# Nanobody substitutions against a DUF3168 domain-containing protein

The target was a DUF3168 domain-containing protein, possibly represented here by a single domain. The binding site was largely helical, covering one stretch from about the sixth residue to the end of the first helix, a second helical stretch farther along the chain, and nearby loops.

Target sequence: MIDVESQIYTPIAVALRETFPGIDVSGEYVKAPSAFPHVSIVEQDNYPTLEHLSTSDKEQFATLMYEVNVYSNKSTSKKSQCRNIMKVIDDLMYQRNFTRISLSPIPNLENASIYRLVARYRAETDGTNLYRR

Starting nanobody sequence: QVQLQESGGGLVQPGGSLRLSCAASGRNFSIAIMSWFRQAPGKEREFVATALGVTGEMFYADSVQGRFTVSRDNAKNTVYLQMNSLKPEDTAVYYCAIREILPSNKLEIYWGQGTQVTVSS

Predicted starting complex, target first:
Amino acid sequence: MIDVESQIYTPIAVALRETFPGIDVSGEYVKAPSAFPHVSIVEQDNYPTLEHLSTSDKEQFATLMYEVNVYSNKSTSKKSQCRNIMKVIDDLMYQRNFTRISLSPIPNLENASIYRLVARYRAETDGTNLYRR
Amino acid sequence: QVQLQESGGGLVQPGGSLRLSCAASGRNFSIAIMSWFRQAPGKEREFVATALGVTGEMFYADSVQGRFTVSRDNAKNTVYLQMNSLKPEDTAVYYCAIREILPSNKLEIYWGQGTQVTVSS
């Protein structure tokens, strides 16, 4: 099975920390980040690919889904900061054969000074390799 | 193997311009992330500019936004940094960096040897 922590999360986290000094990167969702900019990169539930559900000999294909949240409170440039961070993530996800299936801002009604951008990524895996859909 | 060759540094007066080049060889980097970093004496290396491979978009550190322009020529495997309106605080060694994910899933970063930029009157 793919070790998603070492093969997906860690390379992205390293690249972000090199590019954006002081960026706070987490492999777990944080409802209300206290340090900014903040990024969470979280694997969502896996689903077996339908054409492989009935195989008793278990050549397994699964859909890997990631949700990426980027938060900024930078007073006059929070939107561009989130966008630049997401651009790096998007390029690295593409290199790993992920497709971005959504990108949208999410309002923060509790604190309007915080801008939040959410993306979702999908790839298929056979347990060893990643394949673009 | 992979080699990065930087050029274009030098001494320039405040308000002047320089264009840096970094030619890569050994592999095609058309989708890789190409970046410029700099290190001033007594300071840590800092990000300057990035040219993304997949989208072709660029972004910059706040300190150089509006003065510097990064570009790339994928046919020549080369990234450029046009530096305008140079200030004494831009004095540093400038490094080219190329970042890719290998088939082994390892993130690699390749660094040039650096080129000195000095801005003084």

The site mixed nonpolar target residues (P11, A15, F20, V88, L92) with charged ones (E18, K74, K87, D90, D91, R96). Numbering runs sequentially along each chain and follows no antibody scheme. All structures, and every gain, loss or lack of change, were computed rather than measured. Each mutant was built on and compared with the template, the best design up to that point.

## F59S

F59S, in CDR2, was predicted to destabilize the complex severely. The binder's F59 had packed against target T19, F20, N84 and V88, whereas the serine mutant could not be placed reliably. Serine was probably too small and polar to cover this patch.

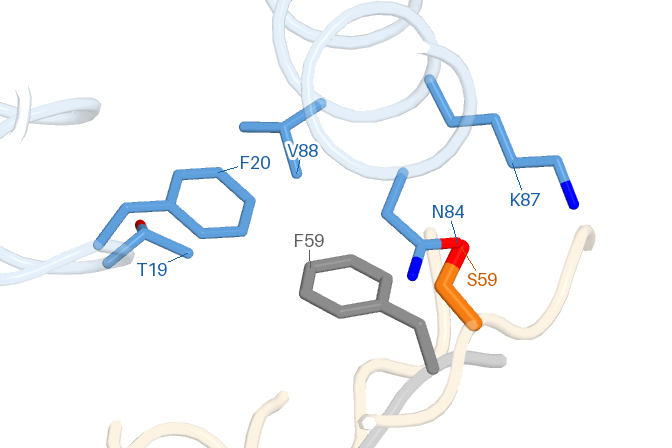
F59S near target T19, F20, N84, K87 and V88, with the old side chain gray, the new one orange and target residues blue. Here and below, any dashes link polar atoms that lie close in one sampled model; the text counts only contacts that most of the models share.

## G53H

The predicted effect of G53H in CDR2 was negative. Glycine had only grazed target D91, and histidine formed a backbone hydrogen bond to it. That added contact did not explain the loss.

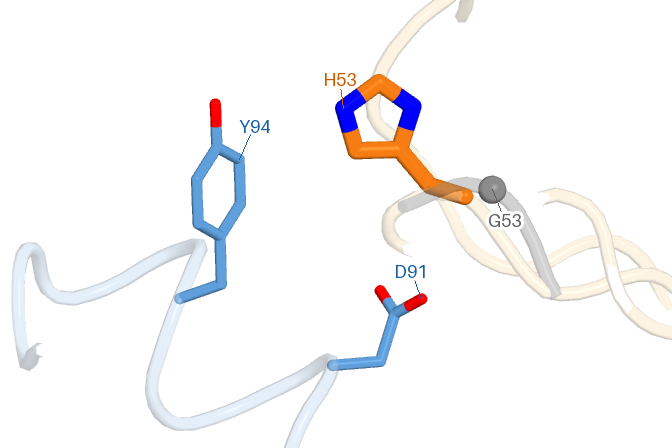
G53H with target D91 and Y94.

## L52Q

L52Q, also in CDR2, gave a large predicted loss. Leucine had rested against target K87 and D91, and no dependable binding mode emerged with glutamine. A polar amide may have been a poor partner for the carbon portions of those side chains.

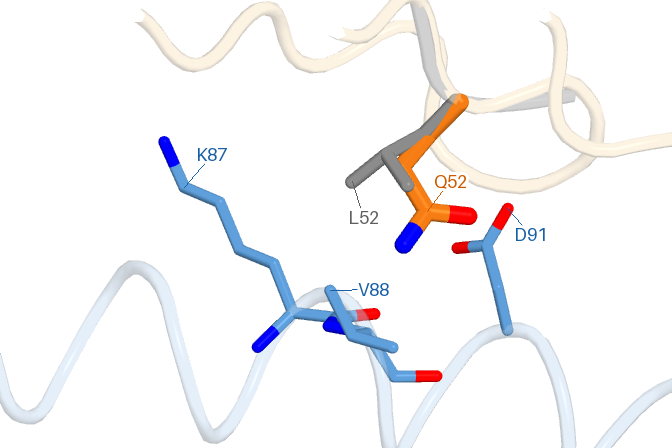
L52Q laid onto the template's pose, with target K87, V88 and D91.

## R99N

The CDR3 mutant R99N was predicted to bind worse. Arginine had packed against target A15 and formed a salt bridge with E18. The shorter, neutral asparagine only brushed A15 and T19, apparently replacing neither interaction.

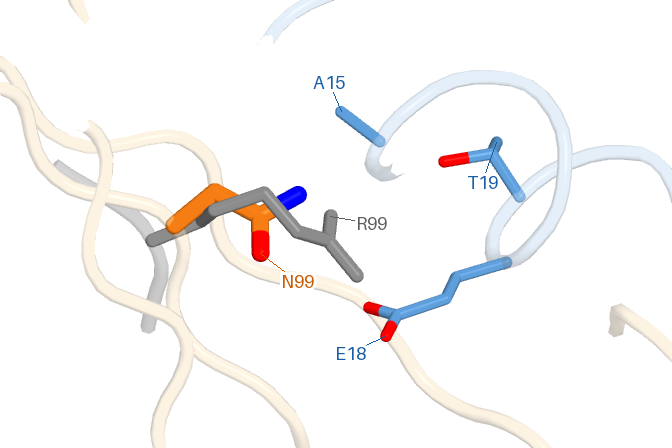
R99N with target A15, E18 and T19.

## A32R

A32R in CDR1 was predicted to weaken binding. Alanine and arginine both made only marginal contact with target Q95, so the contacts offered no explanation.

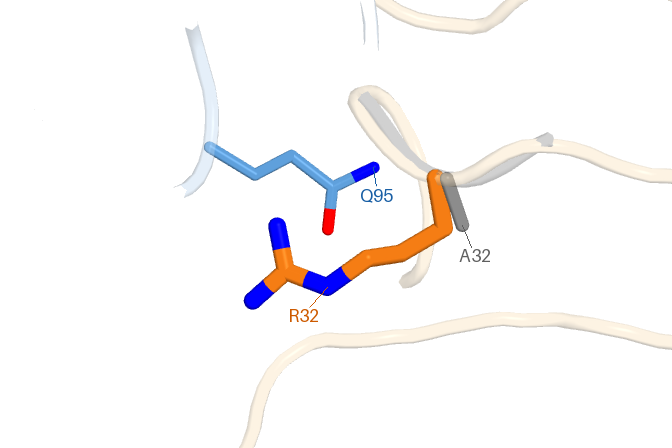
A32R with target Q95.

## L52R

L52R was predicted to weaken binding greatly. Leucine's packing on target K87 and D91 gave way to an uncertain placement of the binder. Although arginine could in principle pair with D91, it was probably too long and polar here, and might have been repelled by K87.

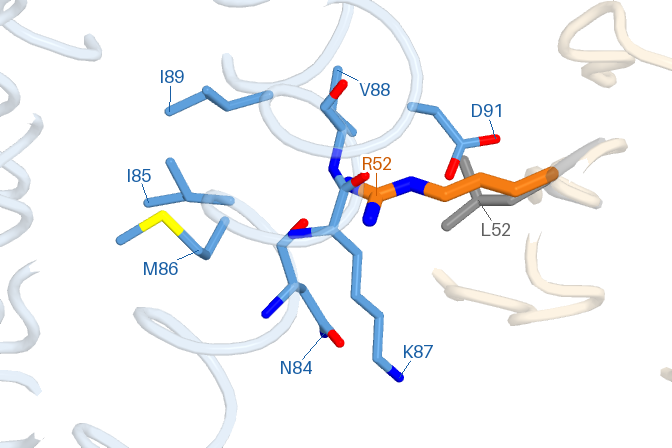
L52R laid onto the template's pose, with target N84 through I89 and D91.

## G53V

For G53V, the predicted effect was strongly negative. Glycine had sat lightly against target D91, and the valine mutant had no reliable binding mode. Together with G53H, this suggested that the loop needed either the small size or the backbone freedom of glycine.

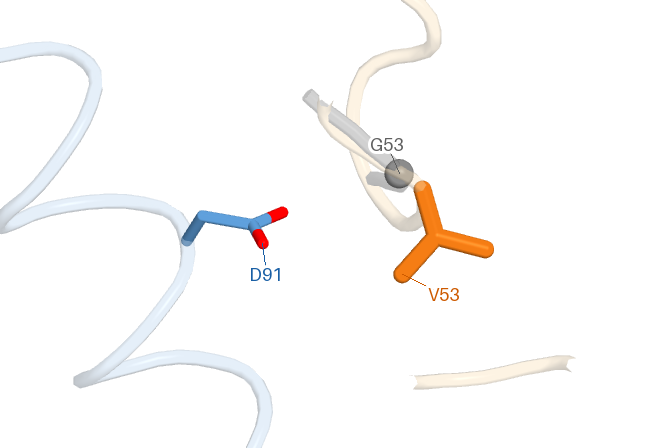
G53V with target D91.

## L52F and G53T

Combining L52F and G53T produced a large predicted loss. Both original residues had bordered target D91, with L52 also meeting K87, and the double mutant could not be positioned with confidence. The added bulk may have crowded the helix, but the two effects could not be separated.

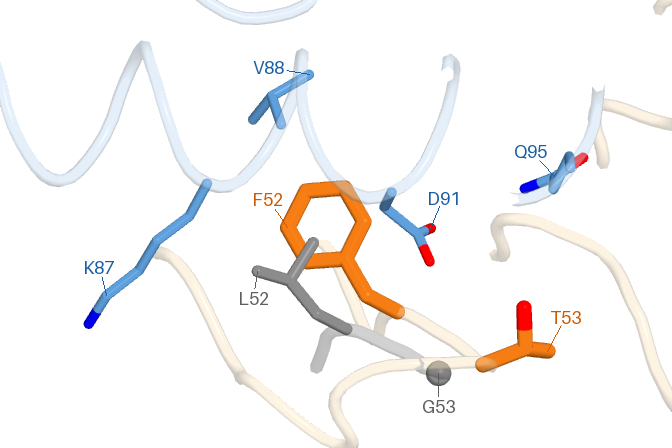
L52F and G53T with target K87, V88, D91 and Q95.

## L52Y and V54L

The CDR2 pair L52Y and V54L was predicted to bind far worse. In the template, L52 lay on target K87 and D91, while V54 packed against D91 and Y94 and made a backbone hydrogen bond to D91. No trustworthy complex was obtained with the larger residues. Crowding was plausible, though neither substitution could be singled out.

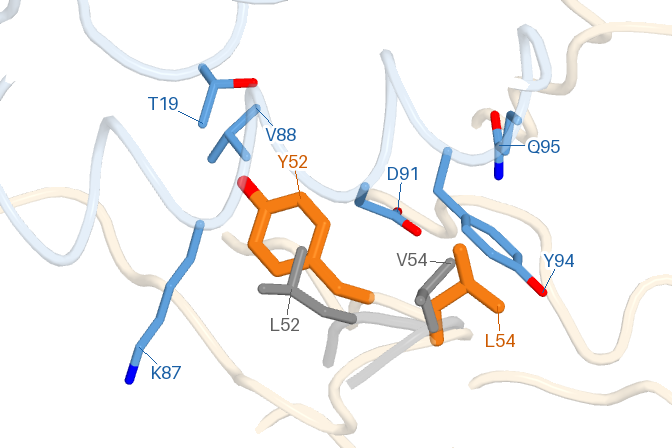
L52Y and V54L with target T19, K87, V88, D91, Y94 and Q95.

## F59Q

F59Q was predicted to destabilize the complex markedly. As with serine, removing the ring from target T19, F20, N84 and V88 left the binding mode unresolved. A longer polar side chain thus seemed no substitute for a broad nonpolar one.

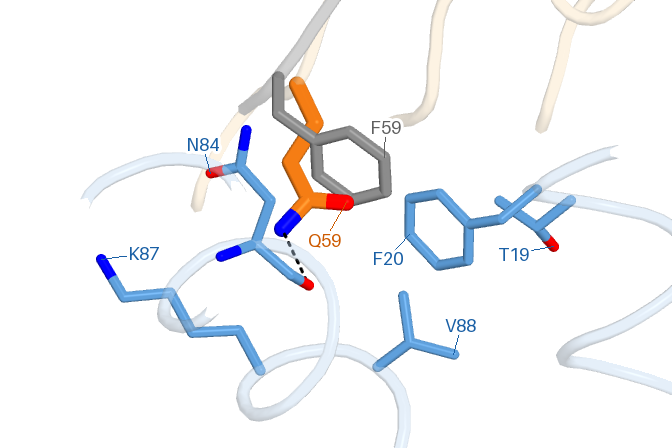
F59Q with target T19, F20, N84, K87 and V88.

## E57M

E57M in CDR2 brought a predicted loss. Methionine kept glutamate's packing on target K87 but could not form its salt bridge, which probably mattered in this template. A new hydrogen bond from binder D62 to target S77 did not compensate.

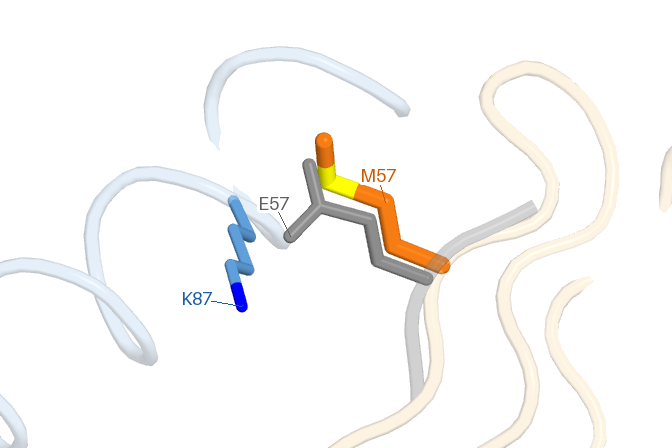
E57M with target K87.

## V54A

V54A was predicted to stabilize the complex and became the template. Alanine retained the backbone hydrogen bond to target D91 and the contact with Y94, but no longer packed on D91. The neighboring binder residue T55 gained packing and a side-chain hydrogen bond there, while binder I101 lost its backbone hydrogen bond to target Q95. The smaller residue may have let T55 settle against the aspartate.

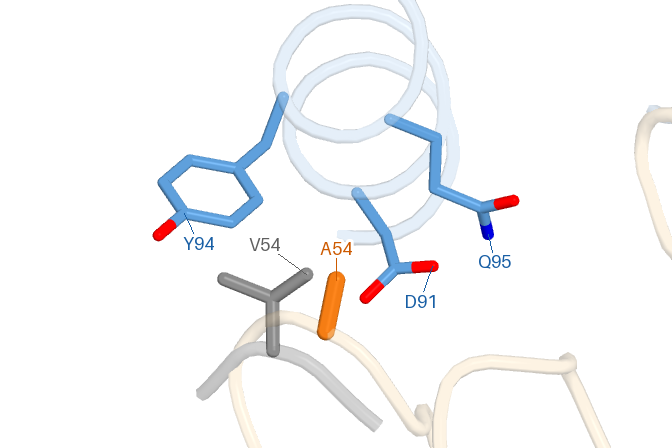
V54A with target D91, Y94 and Q95.

## T55A

A large predicted loss followed T55A in CDR2. Alanine preserved the backbone hydrogen bond to target D91 but lacked threonine's side-chain hydrogen bond and packing. The bond from binder I101 to target Q95 returned without offsetting this, suggesting that the threonine's hold on D91 was the more valuable interaction.

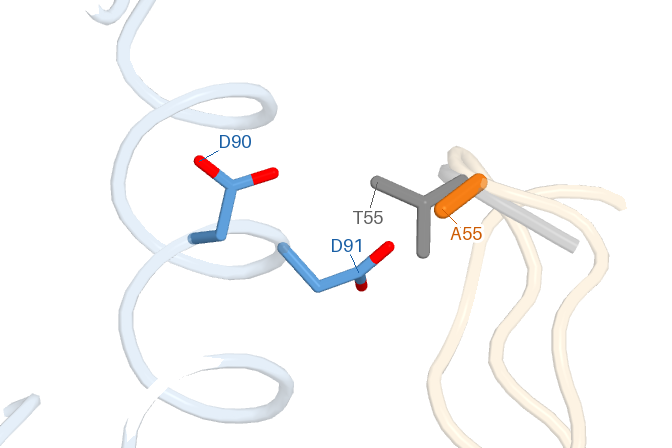
T55A with target D90 and D91.

## R99L

R99L was predicted to strengthen binding substantially and was carried forward. Leucine kept the packing on target A15 and gave up the salt bridge with E18. In CDR2, L52 gained contact with target V88, F59 gained K87 but lost T19, and E57 came near the like-charged D90. Since asparagine had fared worse than arginine, removing the charge was unlikely to be the whole explanation. A nonpolar side chain long enough to cover A15 appeared to suit the position.

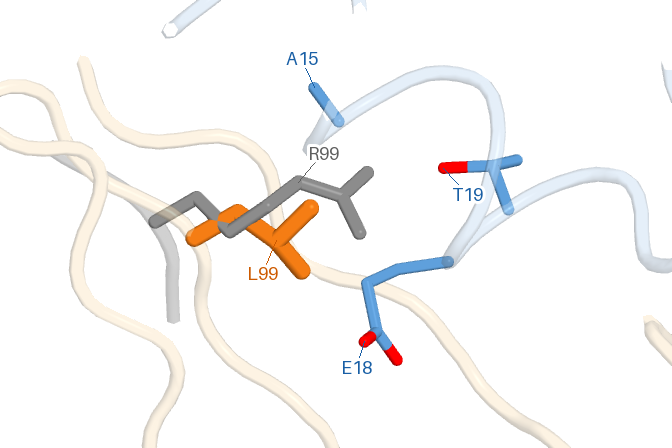
R99L with target A15, E18 and T19.

## I101L and N105G

Together, the CDR3 substitutions I101L and N105G gave a predicted gain, and both entered the template. L101 kept isoleucine's packing on target P11, L92 and R96 and added Q95. Glycine gave up asparagine's hydrogen bonds to target Q7 and R96 and only skimmed the surface, while binder P103 gained a backbone hydrogen bond to R96. Binder F59 regained target T19, and L52 lost V88. The loop may have fitted more closely, but neither substitution was tested alone.

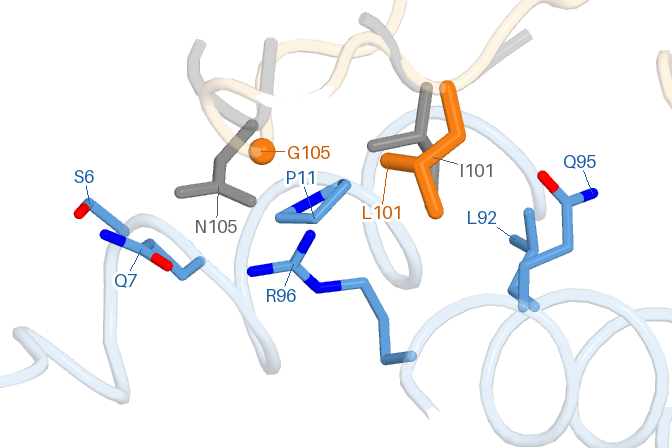
I101L and N105G with target S6, Q7, P11, L92, Q95 and R96.

## F59Q on the updated template

In this background, F59Q was again predicted to bind much worse. Glutamine packed on target N84 and K87 and hydrogen-bonded to the N84 backbone, but lost phenylalanine's contacts with T19, F20 and V88. Elsewhere, binder L52 reached target V88 and E57 paired with K87, while the D62 salt bridge to K74 disappeared. The new contacts apparently could not replace the ring's nonpolar coverage.

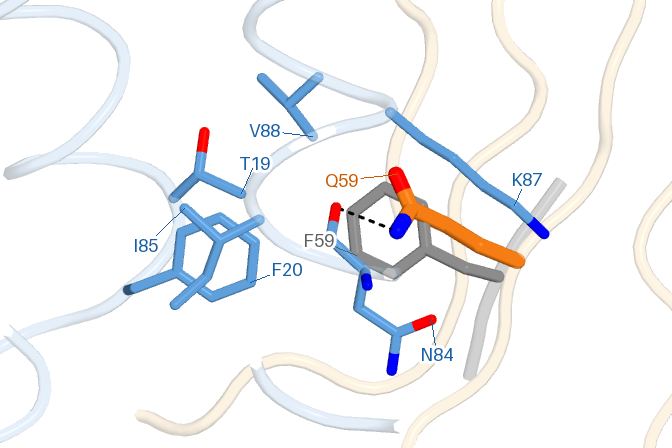
F59Q with target T19, F20, N84, I85, K87 and V88.

## T50S

The predicted effect of T50S in CDR2 was neutral, so the template was retained. Threonine had made only slight contact with target T19, and serine had no consistent partner. Binder M58 gained a backbone hydrogen bond to target K87 and W111 packed on E18, without net benefit.

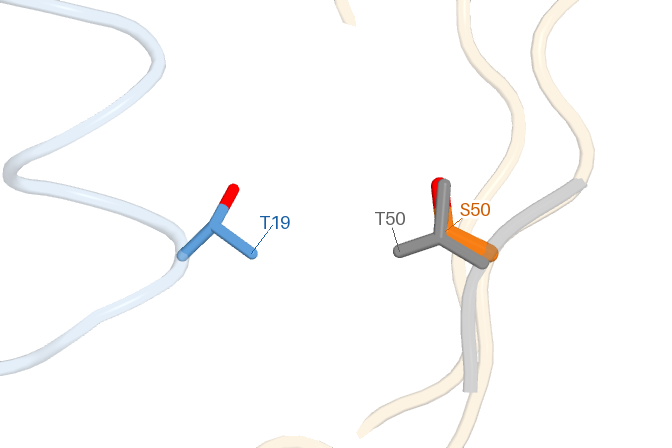
T50S with target T19.

## F59W and P103M

F59W with the CDR3 substitution P103M was predicted to destabilize the complex strongly. Tryptophan still covered target T19, F20, N84 and V88 but lost K87, and methionine only grazed R96, to which the proline backbone had been hydrogen-bonded. Binder F37 lost contact with target E18, D62 lost its bond to S77, and E57 was no longer near D90. Either the larger ring or the loss of proline's rigidity could have been responsible.

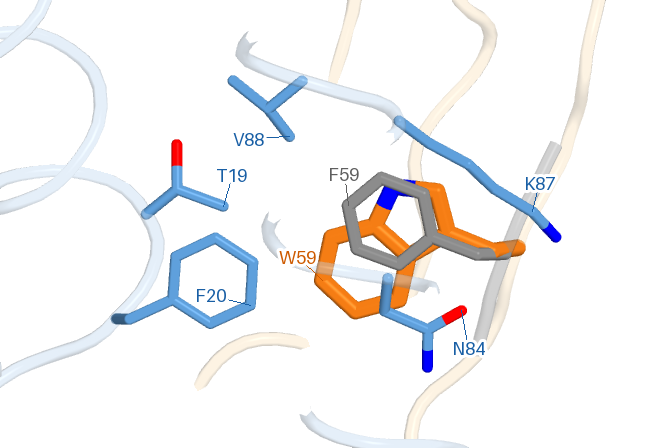
F59W with target T19, F20, N84, K87 and V88.

## The final design and the target's preferences

The best design carried V54A, R99L, I101L and N105G. It was predicted to bind far better than the starting nanobody, with a confidently modelled interface.

Final sequence: QVQLQESGGGLVQPGGSLRLSCAASGRNFSIAIMSWFRQAPGKEREFVATALGATGEMFYADSVQGRFTVSRDNAKNTVYLQMNSLKPEDTAVYYCAILELLPSGKLEIYWGQGTQVTVSS

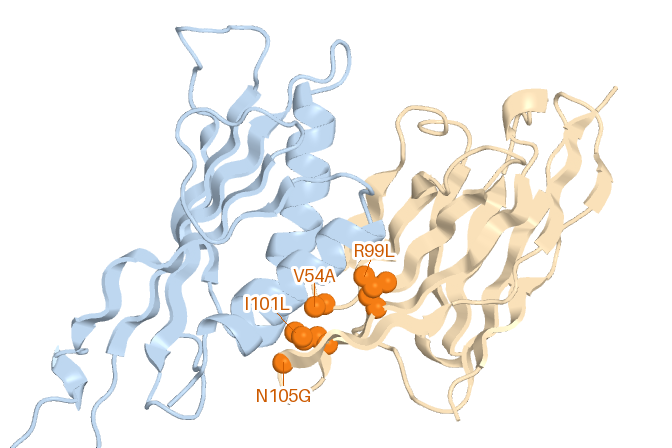
The final complex, with the target pale blue, the binder pale orange and side chains that differ from the start shown as orange spheres.

The predictions favored a closely fitted CDR2. Phenylalanine was preferred at binder position 59, over target T19, F20, N84, K87 and V88, and leucine at 52, against K87 and D91. Around D91, they favored glycine at 53, a small alanine at 54 and the hydrogen-bonding threonine at 55. Glutamate was preferred to methionine at 57, although its salt bridge with K87 was absent from the final model.

In CDR3, the predictions favored leucine at 99 against target A15, even at the cost of a salt bridge. L101, packed on P11, L92, Q95 and R96, was favored in combination with G105. The P103 backbone bond to R96, L107 packing on P11, V14 and A15, and framework salt bridges from binder R45 and D62 to target E18 and K74 were also present, but their individual contributions were not isolated.

The predictions argued against polar replacements at binder positions 52, 59 and 99, added bulk across 52 to 54, arginine at 32, and removal of the threonine at 55. Overall, they favored well-sized nonpolar side chains on the target's helices, together with hydrogen bonding to D91.